The target is the medium/long-chain acyl-CoA thioesterase YigI.

Target sequence: MDMTELGRQVLASQPFSVKLGAELLRLEDGEAELKLPLTRDLLQQHGYAHGGVVSYLADNALTFAGGSALGPDVLTAEFKINYMKGARGEALLARAHTLNSGRRMAVVQCTVYAIQNSGEEVPCAVAQGTIVTRT

Starting minibinder sequence: RKIVEVDLEYKFTFKYNGKLWALADVYAKDEDGEESLIAHIVIFQDDDGELKASIAIVDYDIDDVTEEELEELAQEFIEDDVLPYLNQ

Computed backbone of the complex, before any changes:
């Protein structure tokens, strides 16, 4: 049993993540990978993933990666996201890693990919944020 | 449904970057014997080496189990399962 299994239990306690169908694929080596199948409910009016869904996945991935460094009681204090292209595919994949951490704060970076039917990962957004302990 | 029993199930303990982490699940049993998961208790070792508990609620509709009761279960988890693991 490991950090990934603990992270899956934590994800299951997030009502919004459960509603959306998010899956934690990995939480190890300072890296978090979250996958989100793209159902019709998550699309904007032109058939791309809604920007709010992309940002949700980036935010949660940053938080999981930062939390593995700081402890389970963390929040995203802020993050910035750049939407580089429209996200279209079978699923989104957010891959985050901690750049630096202290006692109460971690700086984390994330890339969001659109997963194609072929399995190809197409980068669609990048984010960086600050994760803090809730104290 | 009336809750007649609340139990803690130890899941696992591991080390990550030299610090200890542990998980237990809290189940509630109703008067018909049906069990449901109501919370996770996560124990982690902070930078000072102290064991801290984080309680993640899964079932927000359970009114019969108080935050104080969950905190007591978390302390029992530390004392009964996690500290003995550290001392082996």
């Amino acid at each position: 049993m490991d950090m990934t299994e603990l992270g899956r239990q934590v994800l299951a306690s997030q009502p919004f993540s459960v509603k959306l169908g998010a899956e934690l694929l990995r939480l190890e080596d300072g890296e978090a990978e979250l996958k989100l199948p793209l159902t019709r409910d998550l699309l904007q009016q032109h058939g791309y993933a809604h920007g709010g869904v992309v940002s949700y996945l980036a935010d949660n991935a940053l938080t999981f990666a930062g939390g593995s460094a700081l402890g389970p009681d963390v929040l995203t204090a802020e993050f910035k996201i750049n939407y580089m292209k429209g996200a279209r595919g079978e699923a989104l994949l957010a891959r985050a890693h901690t750049l630096n951490s202290g006692r109460r704060m971690a700086v984390v970076q994330c890339t969001v990919y659109a997963i194609q039917n072929s399995g190809e990962e197409v980068p669609c957004a990048v984010a960086q944020g600050t994760i803090v302990t809730r104290t | 449904r009336k809750i007649v029993e609340v139990d803690l199930e130890y899941k696992f303990t591991f080390k990550y970057n030299g610090k200890l982490w542990a998980l237990a699940d809290v189940y509630a049993k109703d008067e018909d014997g049906e069990e449901s998961l109501i919370a996770h208790i996560v124990i982690f070792q902070d930078d000072d080496g102290e064991l801290k508990a984080s309680i993640a609620i899964v079932d927000y509709d359970i009114d019969d189990v108080t935050e104080e009761e969950l905190e007591e279960l978390a302390q029992e988890f530390i004392e009964d399962d996690v500290l003995p693991y550290l001392n082996q």

All structures and binding outcomes described here come from computation, not from measurement.

## Mutant 1: F44Y/A56Q

The binder's Phe44, on its third strand, rests against target Gly71 and Pro72, while Ala56, on the fourth, just grazes target Ser13. How does F44Y/A56Q compare with the starting design?

Result: The pair is predicted to be beneficial, and this mutant becomes the incumbent. Tyr44 keeps the same partners, Gln56 lightly touches target Pro72 and Asp73, and binder Leu23 now reaches target Leu6. Retaining a ring while extending a polar side chain toward the target's loop may help, but the two contributions cannot be separated.

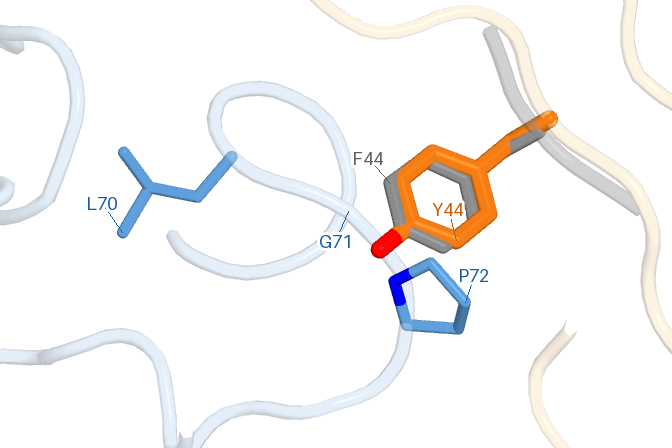
F44Y beside target Leu70, Gly71 and Pro72, with the old side chain in gray, the new one in orange and target residues in blue. These views use one predicted model apiece and draw its polar contacts as dashes; the text goes by what most predictions agree on, which may be fewer bonds.

## Mutant 2: S54M

Ser54, on the binder's fourth strand, lies against target Pro72 and hydrogen-bonds to Asp73. What does S54M do?

Result: It is predicted to impair binding severely, and the binder can no longer be placed reliably on the target. Methionine lacks serine's hydroxyl and needs more room, so a lost hydrogen bond and crowding are both plausible causes.

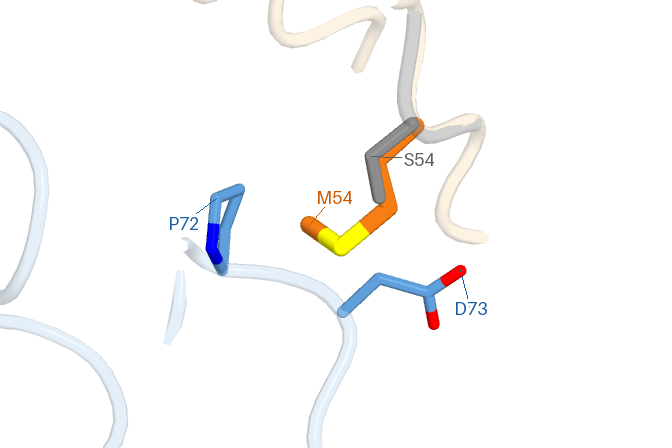
S54M with target Pro72 and Asp73.

## Mutant 3: Y16I/S54R

The binder's Tyr16, on its first strand, contacts target Met3 and Ser68 and hydrogen-bonds to the backbone of Asp29 and Gly30. Ser54 still meets target Pro72 and Asp73. How does Y16I/S54R fare?

Result: This mutant is expected to be a much weaker binder, with no dependable bound arrangement. Isoleucine cannot supply tyrosine's hydrogen bonds, and arginine, although opposite in charge to target Asp73, may be too long for the site. Either could be responsible.

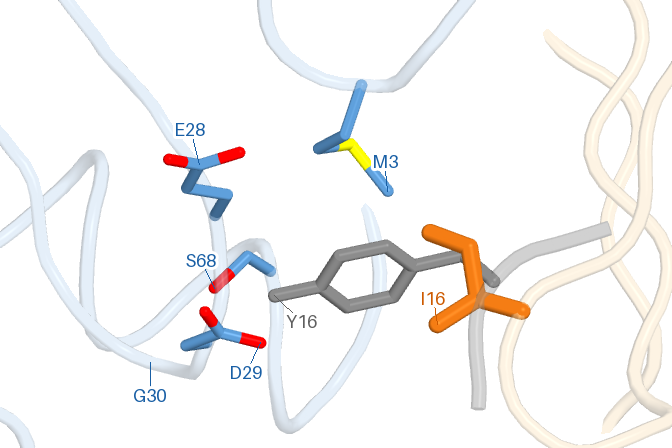
Y16I superimposed on the incumbent's pose, near target Met3, Glu28, Asp29, Gly30 and Ser68.

## Mutant 4: Y16V/D48N

Binder Tyr16 links target Met3 and Ser68 with the Asp29–Gly30 backbone, and Asp48, in a binder loop, forms a salt bridge with target Arg103. What follows from Y16V/D48N?

Result: The combination is predicted to be strongly deleterious and leaves the binder's position uncertain. Valine is short and nonpolar and asparagine is uncharged, so two polar anchors are probably weakened or lost together.

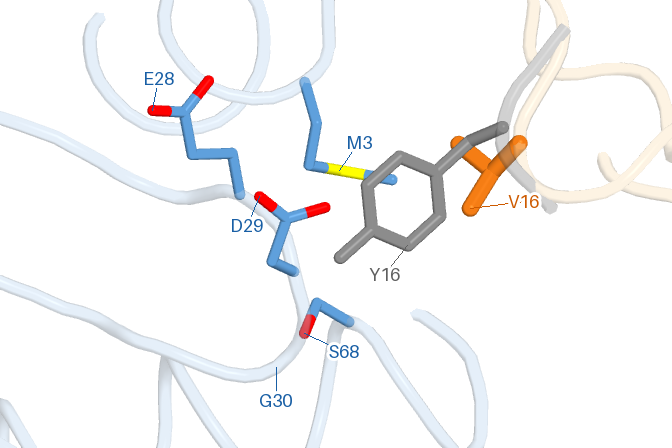
Y16V overlaid on the incumbent's pose, with target Met3, Glu28, Asp29, Gly30 and Ser68.

## Mutant 5: F14K

Phe14, on the binder's first strand, nestles against Met1, Asp2, Met3 and Leu6 at the target's N-terminus. What is the effect of F14K?

Result: Binding is predicted to be greatly impaired, and no trustworthy complex emerges. Although target Asp2 offers an opposite charge, the patch is mostly hydrophobic, and a flexible, charged lysine probably covers it poorly.

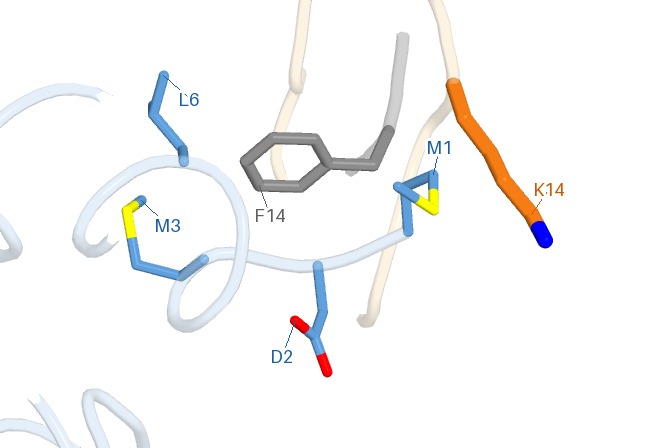
F14K placed in the incumbent's pose, beside target Met1, Asp2, Met3 and Leu6.

## Mutant 6: F14L/D48W

Binder Phe14 covers target Met1, Asp2, Met3 and Leu6, and binder Asp48 pairs with target Arg103. Where does F14L/D48W stand against the incumbent?

Result: It is expected to be a weaker binder. Leu14 retains target Asp2, Met3 and Leu6 but loses Met1, and Trp48 only brushes Arg103. Binder Tyr16 picks up target Glu28, while binder Leu23 lets go of Leu6. Leucine seems to preserve much of the hydrophobic fit, but its smaller surface, the missing salt bridge or both may carry a cost.

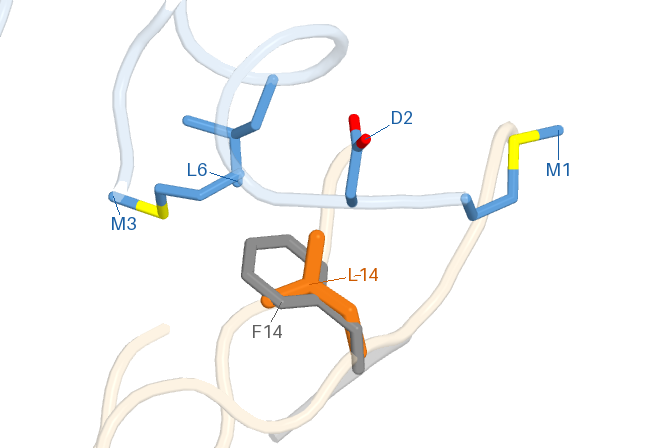
F14L with target Met1, Asp2, Met3 and Leu6.

## Mutant 7: V42I

Val42, on the binder's third strand, touches both Leu6 in a target helix and Pro72 in a target loop. How does V42I affect binding?

Result: The substitution is predicted to improve binding and joins F44Y/A56Q in the new incumbent. Ile42 has the same partners as valine. Its extra carbon probably fills the space between them more snugly while keeping the beta-branched shape that suits a strand.

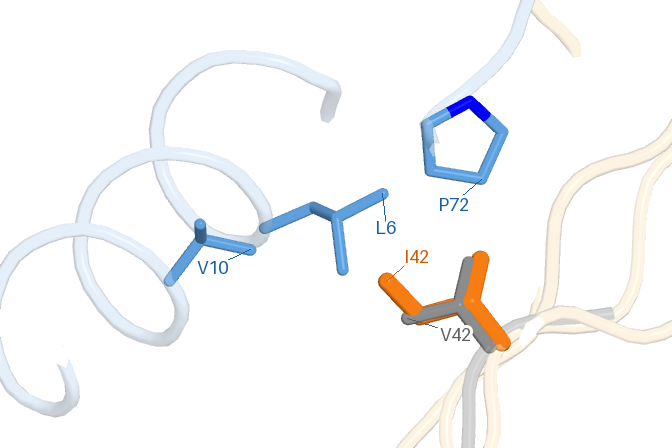
V42I among target Leu6, Val10 and Pro72.

## Mutant 8: F14A/I42V

In the incumbent, Phe14 lies on target Met1, Asp2, Met3 and Leu6, and Ile42 spans target Leu6 and Pro72. What happens with F14A/I42V?

Result: A far weaker binder is expected, without a well-defined docking position. I42V merely restores the valine of mutant 1, which does dock, so the collapse points to F14A. Alanine's methyl group presumably leaves the target's N-terminal patch uncovered.

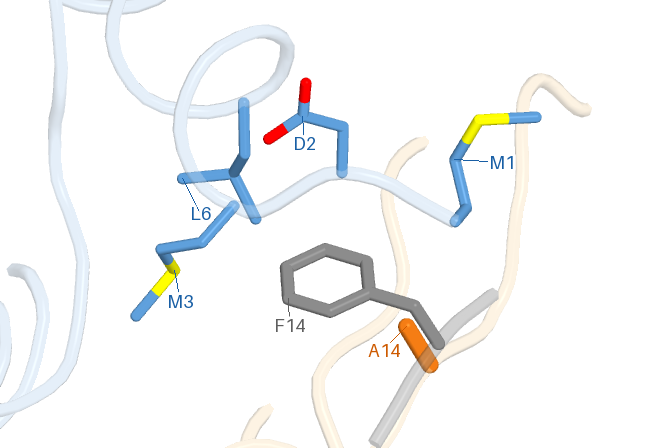
F14A with target Met1, Asp2, Met3 and Leu6.

## Mutant 9: I42M

The binder's Ile42 sits against target Leu6 and Pro72. What does I42M bring?

Result: This substitution is predicted to be highly deleterious, and the complex loses its definite geometry. Hydrophobicity alone appears insufficient here: methionine is longer, more flexible and unbranched, and may fit neither the gap nor the strand as well as isoleucine or valine.

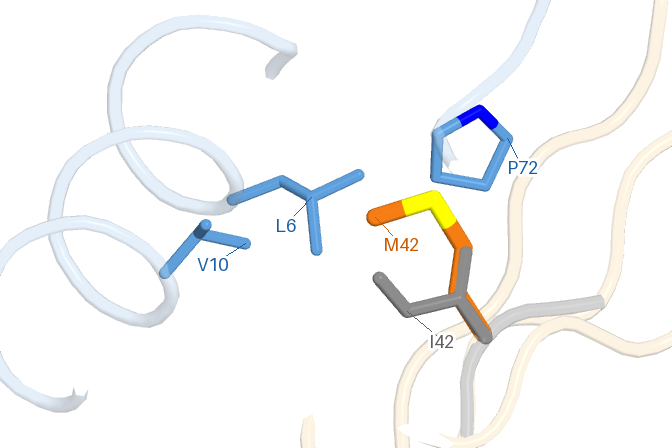
I42M superimposed on the incumbent's pose, with target Leu6, Val10 and Pro72.

## Mutant 10: Y16M/I42F

The incumbent's Tyr16 touches target Met3, Glu28 and Ser68 and bonds to the Asp29–Gly30 backbone, while its Ile42 meets target Leu6 and Pro72. How does Y16M/I42F compare?

Result: The pair is predicted to impair binding sharply, with no reliable placement on the target. Methionine offers neither tyrosine's ring nor its hydroxyl, and phenylalanine may overfill position 42. Their separate effects are unknown.

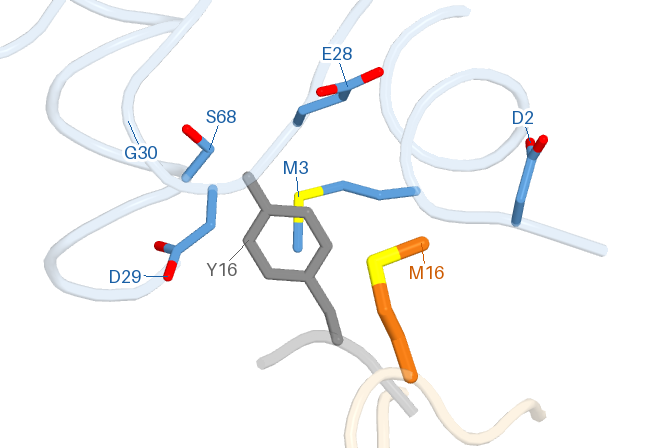
Y16M with target Asp2, Met3, Glu28, Asp29, Gly30 and Ser68.

## Mutant 11: F14Y/L23K

Binder Phe14 contacts target Met1, Asp2, Met3 and Leu6, and Leu23, on the binder's second strand, leans on target Leu6 and Gln9. What comes of F14Y/L23K?

Result: The mutant is expected to bind much more weakly, and how it would dock is unclear. Both substitutions bring polar groups toward the area around target Leu6, where burying them is probably costly. This does not establish how Tyr14 would behave alone.

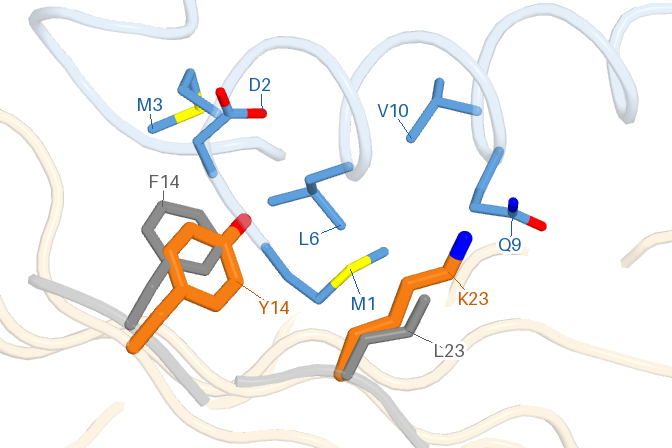
F14Y/L23K overlaid on the incumbent's pose, with target Met1, Asp2, Met3, Leu6, Gln9 and Val10.

## Mutant 12: F12Y

Phe12, on the binder's first strand, lies against target Met1, Glu5 and Leu6. What difference does F12Y make?

Result: It is predicted to be deleterious. Tyr12 stays in touch with target Met1 but loses Glu5 and Leu6. The added hydroxyl may need space or water, drawing the ring away from the target's helix.

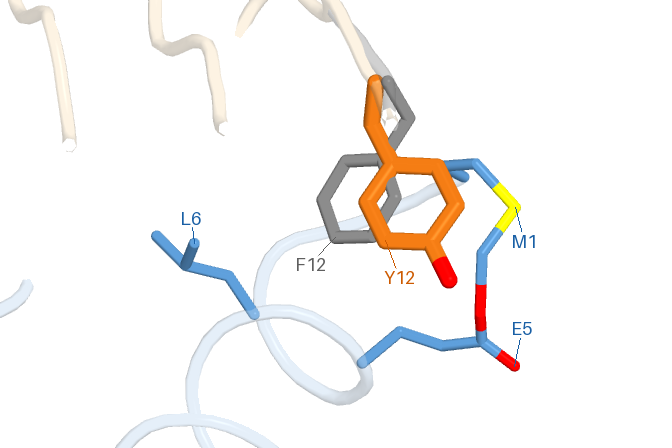
F12Y beside target Met1, Glu5 and Leu6.

## Mutant 13: F12S/I42W

Binder Phe12 meets target Met1, Glu5 and Leu6, and binder Ile42 shares Leu6 while also touching target Pro72. How does F12S/I42W perform?

Result: Binding is predicted to be severely impaired, and no convincing bound structure is found. Serine removes a hydrophobic ring on one side of target Leu6, while tryptophan probably crowds another. Either might suffice.

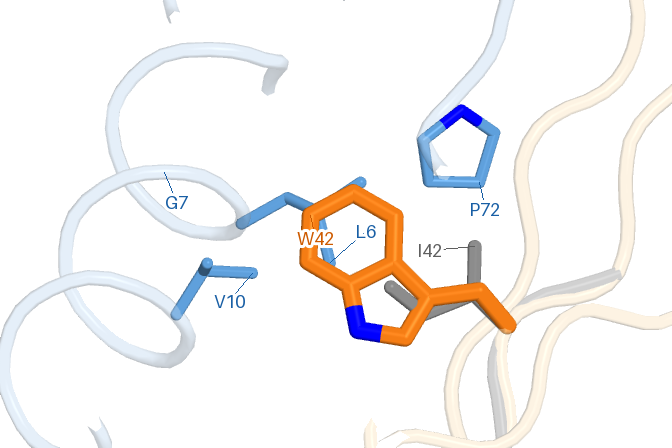
I42W placed in the incumbent's pose, with target Leu6, Gly7, Val10 and Pro72.

## Mutant 14: F14A/Y16K

The binder's Phe14 covers the target's N-terminal patch, and its Tyr16 contacts target Met3, Glu28, Ser68 and the Asp29–Gly30 backbone. What is the outcome of F14A/Y16K?

Result: The pair is predicted to be strongly deleterious, leaving the binding mode unresolved. Both rings that flank target Met3 are gone. Given mutant 8, F14A could account for this by itself, so little is learned about Lys16.

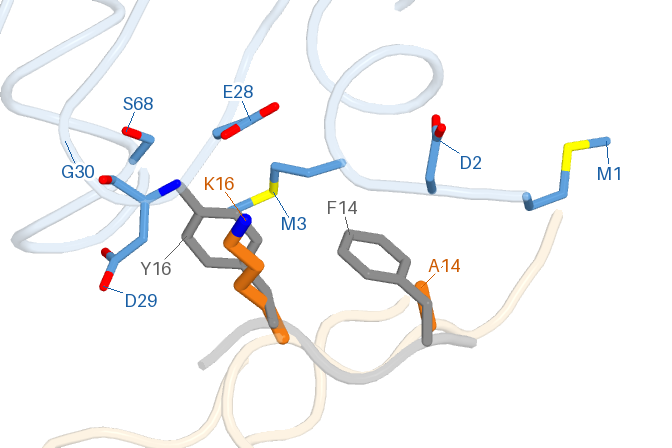
F14A/Y16K with target Met1, Asp2, Met3, Glu28, Asp29, Gly30 and Ser68.

## Mutant 15: Y16K/F77I

Binder Tyr16 touches target Met3, Glu28 and Ser68 and bonds to the Asp29–Gly30 backbone. Phe77, in the binder's helix, has no lasting contact with the target. What does Y16K/F77I do?

Result: This is expected to be a far weaker binder. Lys16 forms salt bridges with target Glu28 and Asp29, and binder Asn17 gains a hydrogen bond to Asp29, but tyrosine's packing and backbone bonds disappear, as does the contact of binder Leu23 with target Leu6. Surface salt bridges may be poor compensation. Ile77 also stays clear of the target, though it could disturb the binder's own fold.

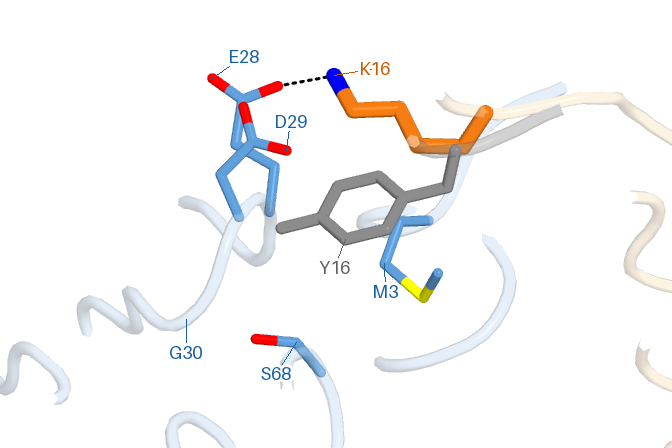
Y16K with target Met3, Glu28, Asp29, Gly30 and Ser68.

## Mutant 16: F14W/Y16R

Binder Phe14 and Tyr16 both contact target Met3, with Phe14 extending to Met1, Asp2 and Leu6, and Tyr16 to Glu28, Ser68 and the Asp29–Gly30 backbone. How does F14W/Y16R fare?

Result: The substitutions together are predicted to impair binding greatly, and the binder has no settled position. Tryptophan may be too broad for its patch, and arginine may not reproduce tyrosine's fit despite the acidic target residues nearby. Neither is tested alone.

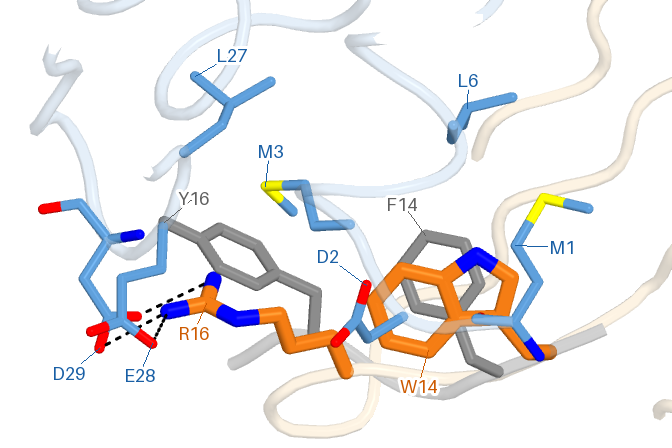
F14W/Y16R with target Met1, Asp2, Met3, Leu6, Leu27, Glu28 and Asp29.

## Mutant 17: L23P/Y44R

The binder's Leu23 rests on target Leu6 and Gln9, and its Tyr44 on target Gly71 and Pro72. What is the effect of L23P/Y44R?

Result: A much weaker binder is expected, again without a credible docked structure. Proline lacks the backbone NH used in strand pairing and may distort the binder's sheet, while arginine gives up an aromatic face against the target's loop. Both may contribute.

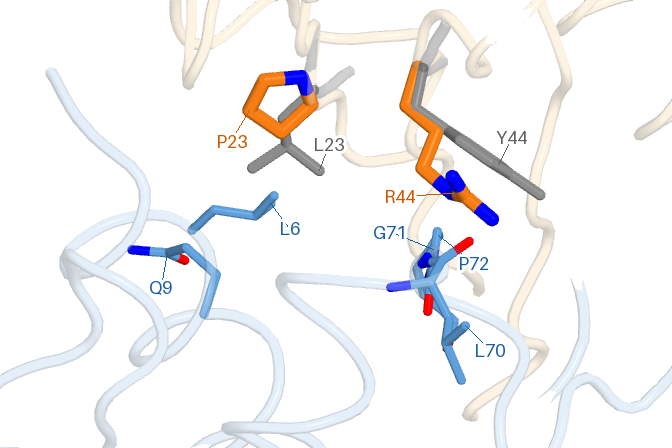
L23P/Y44R superimposed on the incumbent's pose, with target Leu6, Gln9, Leu70, Gly71 and Pro72.

## Mutant 18: Y44W/D47R

Binder Tyr44 lies on target Gly71 and Pro72, and Asp47, in a binder loop, makes only glancing contact with target Arg103. How does Y44W/D47R compare with the incumbent?

Result: The pair is predicted to be beneficial, making this mutant the incumbent. Trp44 keeps target Gly71 and Pro72. Arg47 hydrogen-bonds to target Ser101 and to the backbone of Ser101 and Gly102, and lies along Gly102 and Arg103. A broader ring and a longer reach into this loop are both plausible gains, but neither can take sole credit.

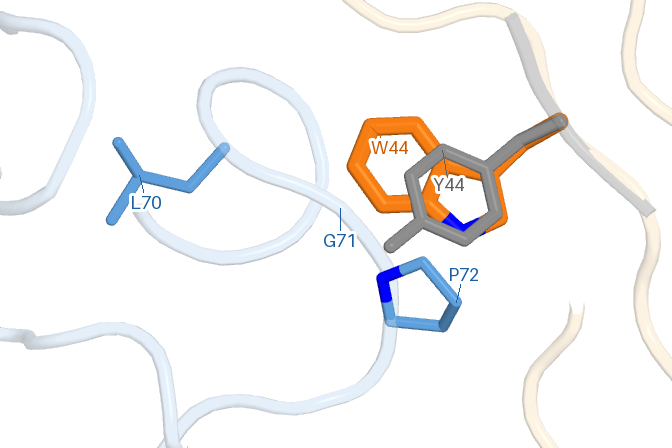
Y44W beside target Leu70, Gly71 and Pro72.

## The final design

Mutant 18 is the best design overall and is expected to be a much stronger binder than the starting one. It carries V42I/F44W/D47R/A56Q, and in its confidently predicted interface Gln56 hydrogen-bonds to the backbone of target Pro72.

Final sequence: RKIVEVDLEYKFTFKYNGKLWALADVYAKDEDGEESLIAHIIIWQDRDGELKASIQIVDYDIDDVTEEELEELAQEFIEDDVLPYLNQ

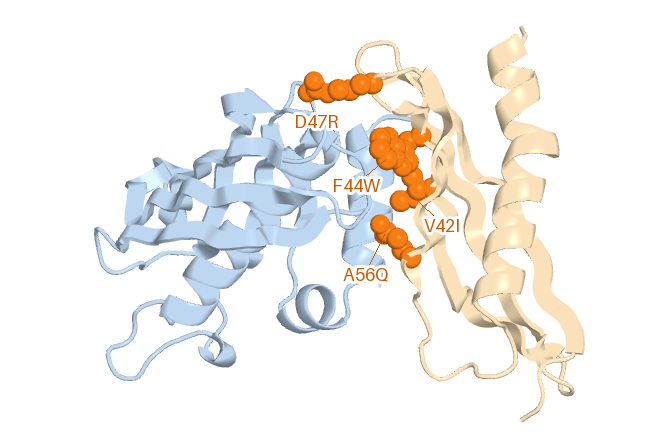
The final complex, with the target in pale blue, the binder in pale orange and side chains that differ from the start as orange spheres.

## What the target wants

The predictions favor hydrophobic cover for the target's Met1, Met3 and Leu6, supplied by binder Phe12, Phe14 and Leu23, along with the untested Trp21. They also favor Tyr16, which combines packing with hydrogen bonds to the target's Asp29–Gly30 backbone, although every replacement for it comes with a second substitution.

Around target Gly71 and Pro72, they favor a compact, beta-branched residue at binder position 42, preferably isoleucine, and an aromatic ring at 44. Small, polar Ser54 suits target Asp73, with Gln56 alongside. At the target's Ser101–Arg103 loop, the favored design pairs the hydrogen bonds of Arg47 with the salt bridge of Asp48.

The predictions argue against a tiny or charged residue at binder position 14, an added hydroxyl at 12, and long or bulky side chains at 42 and 54. A nearby opposite charge on the target appears to be poor grounds for giving up a well-fitted ring.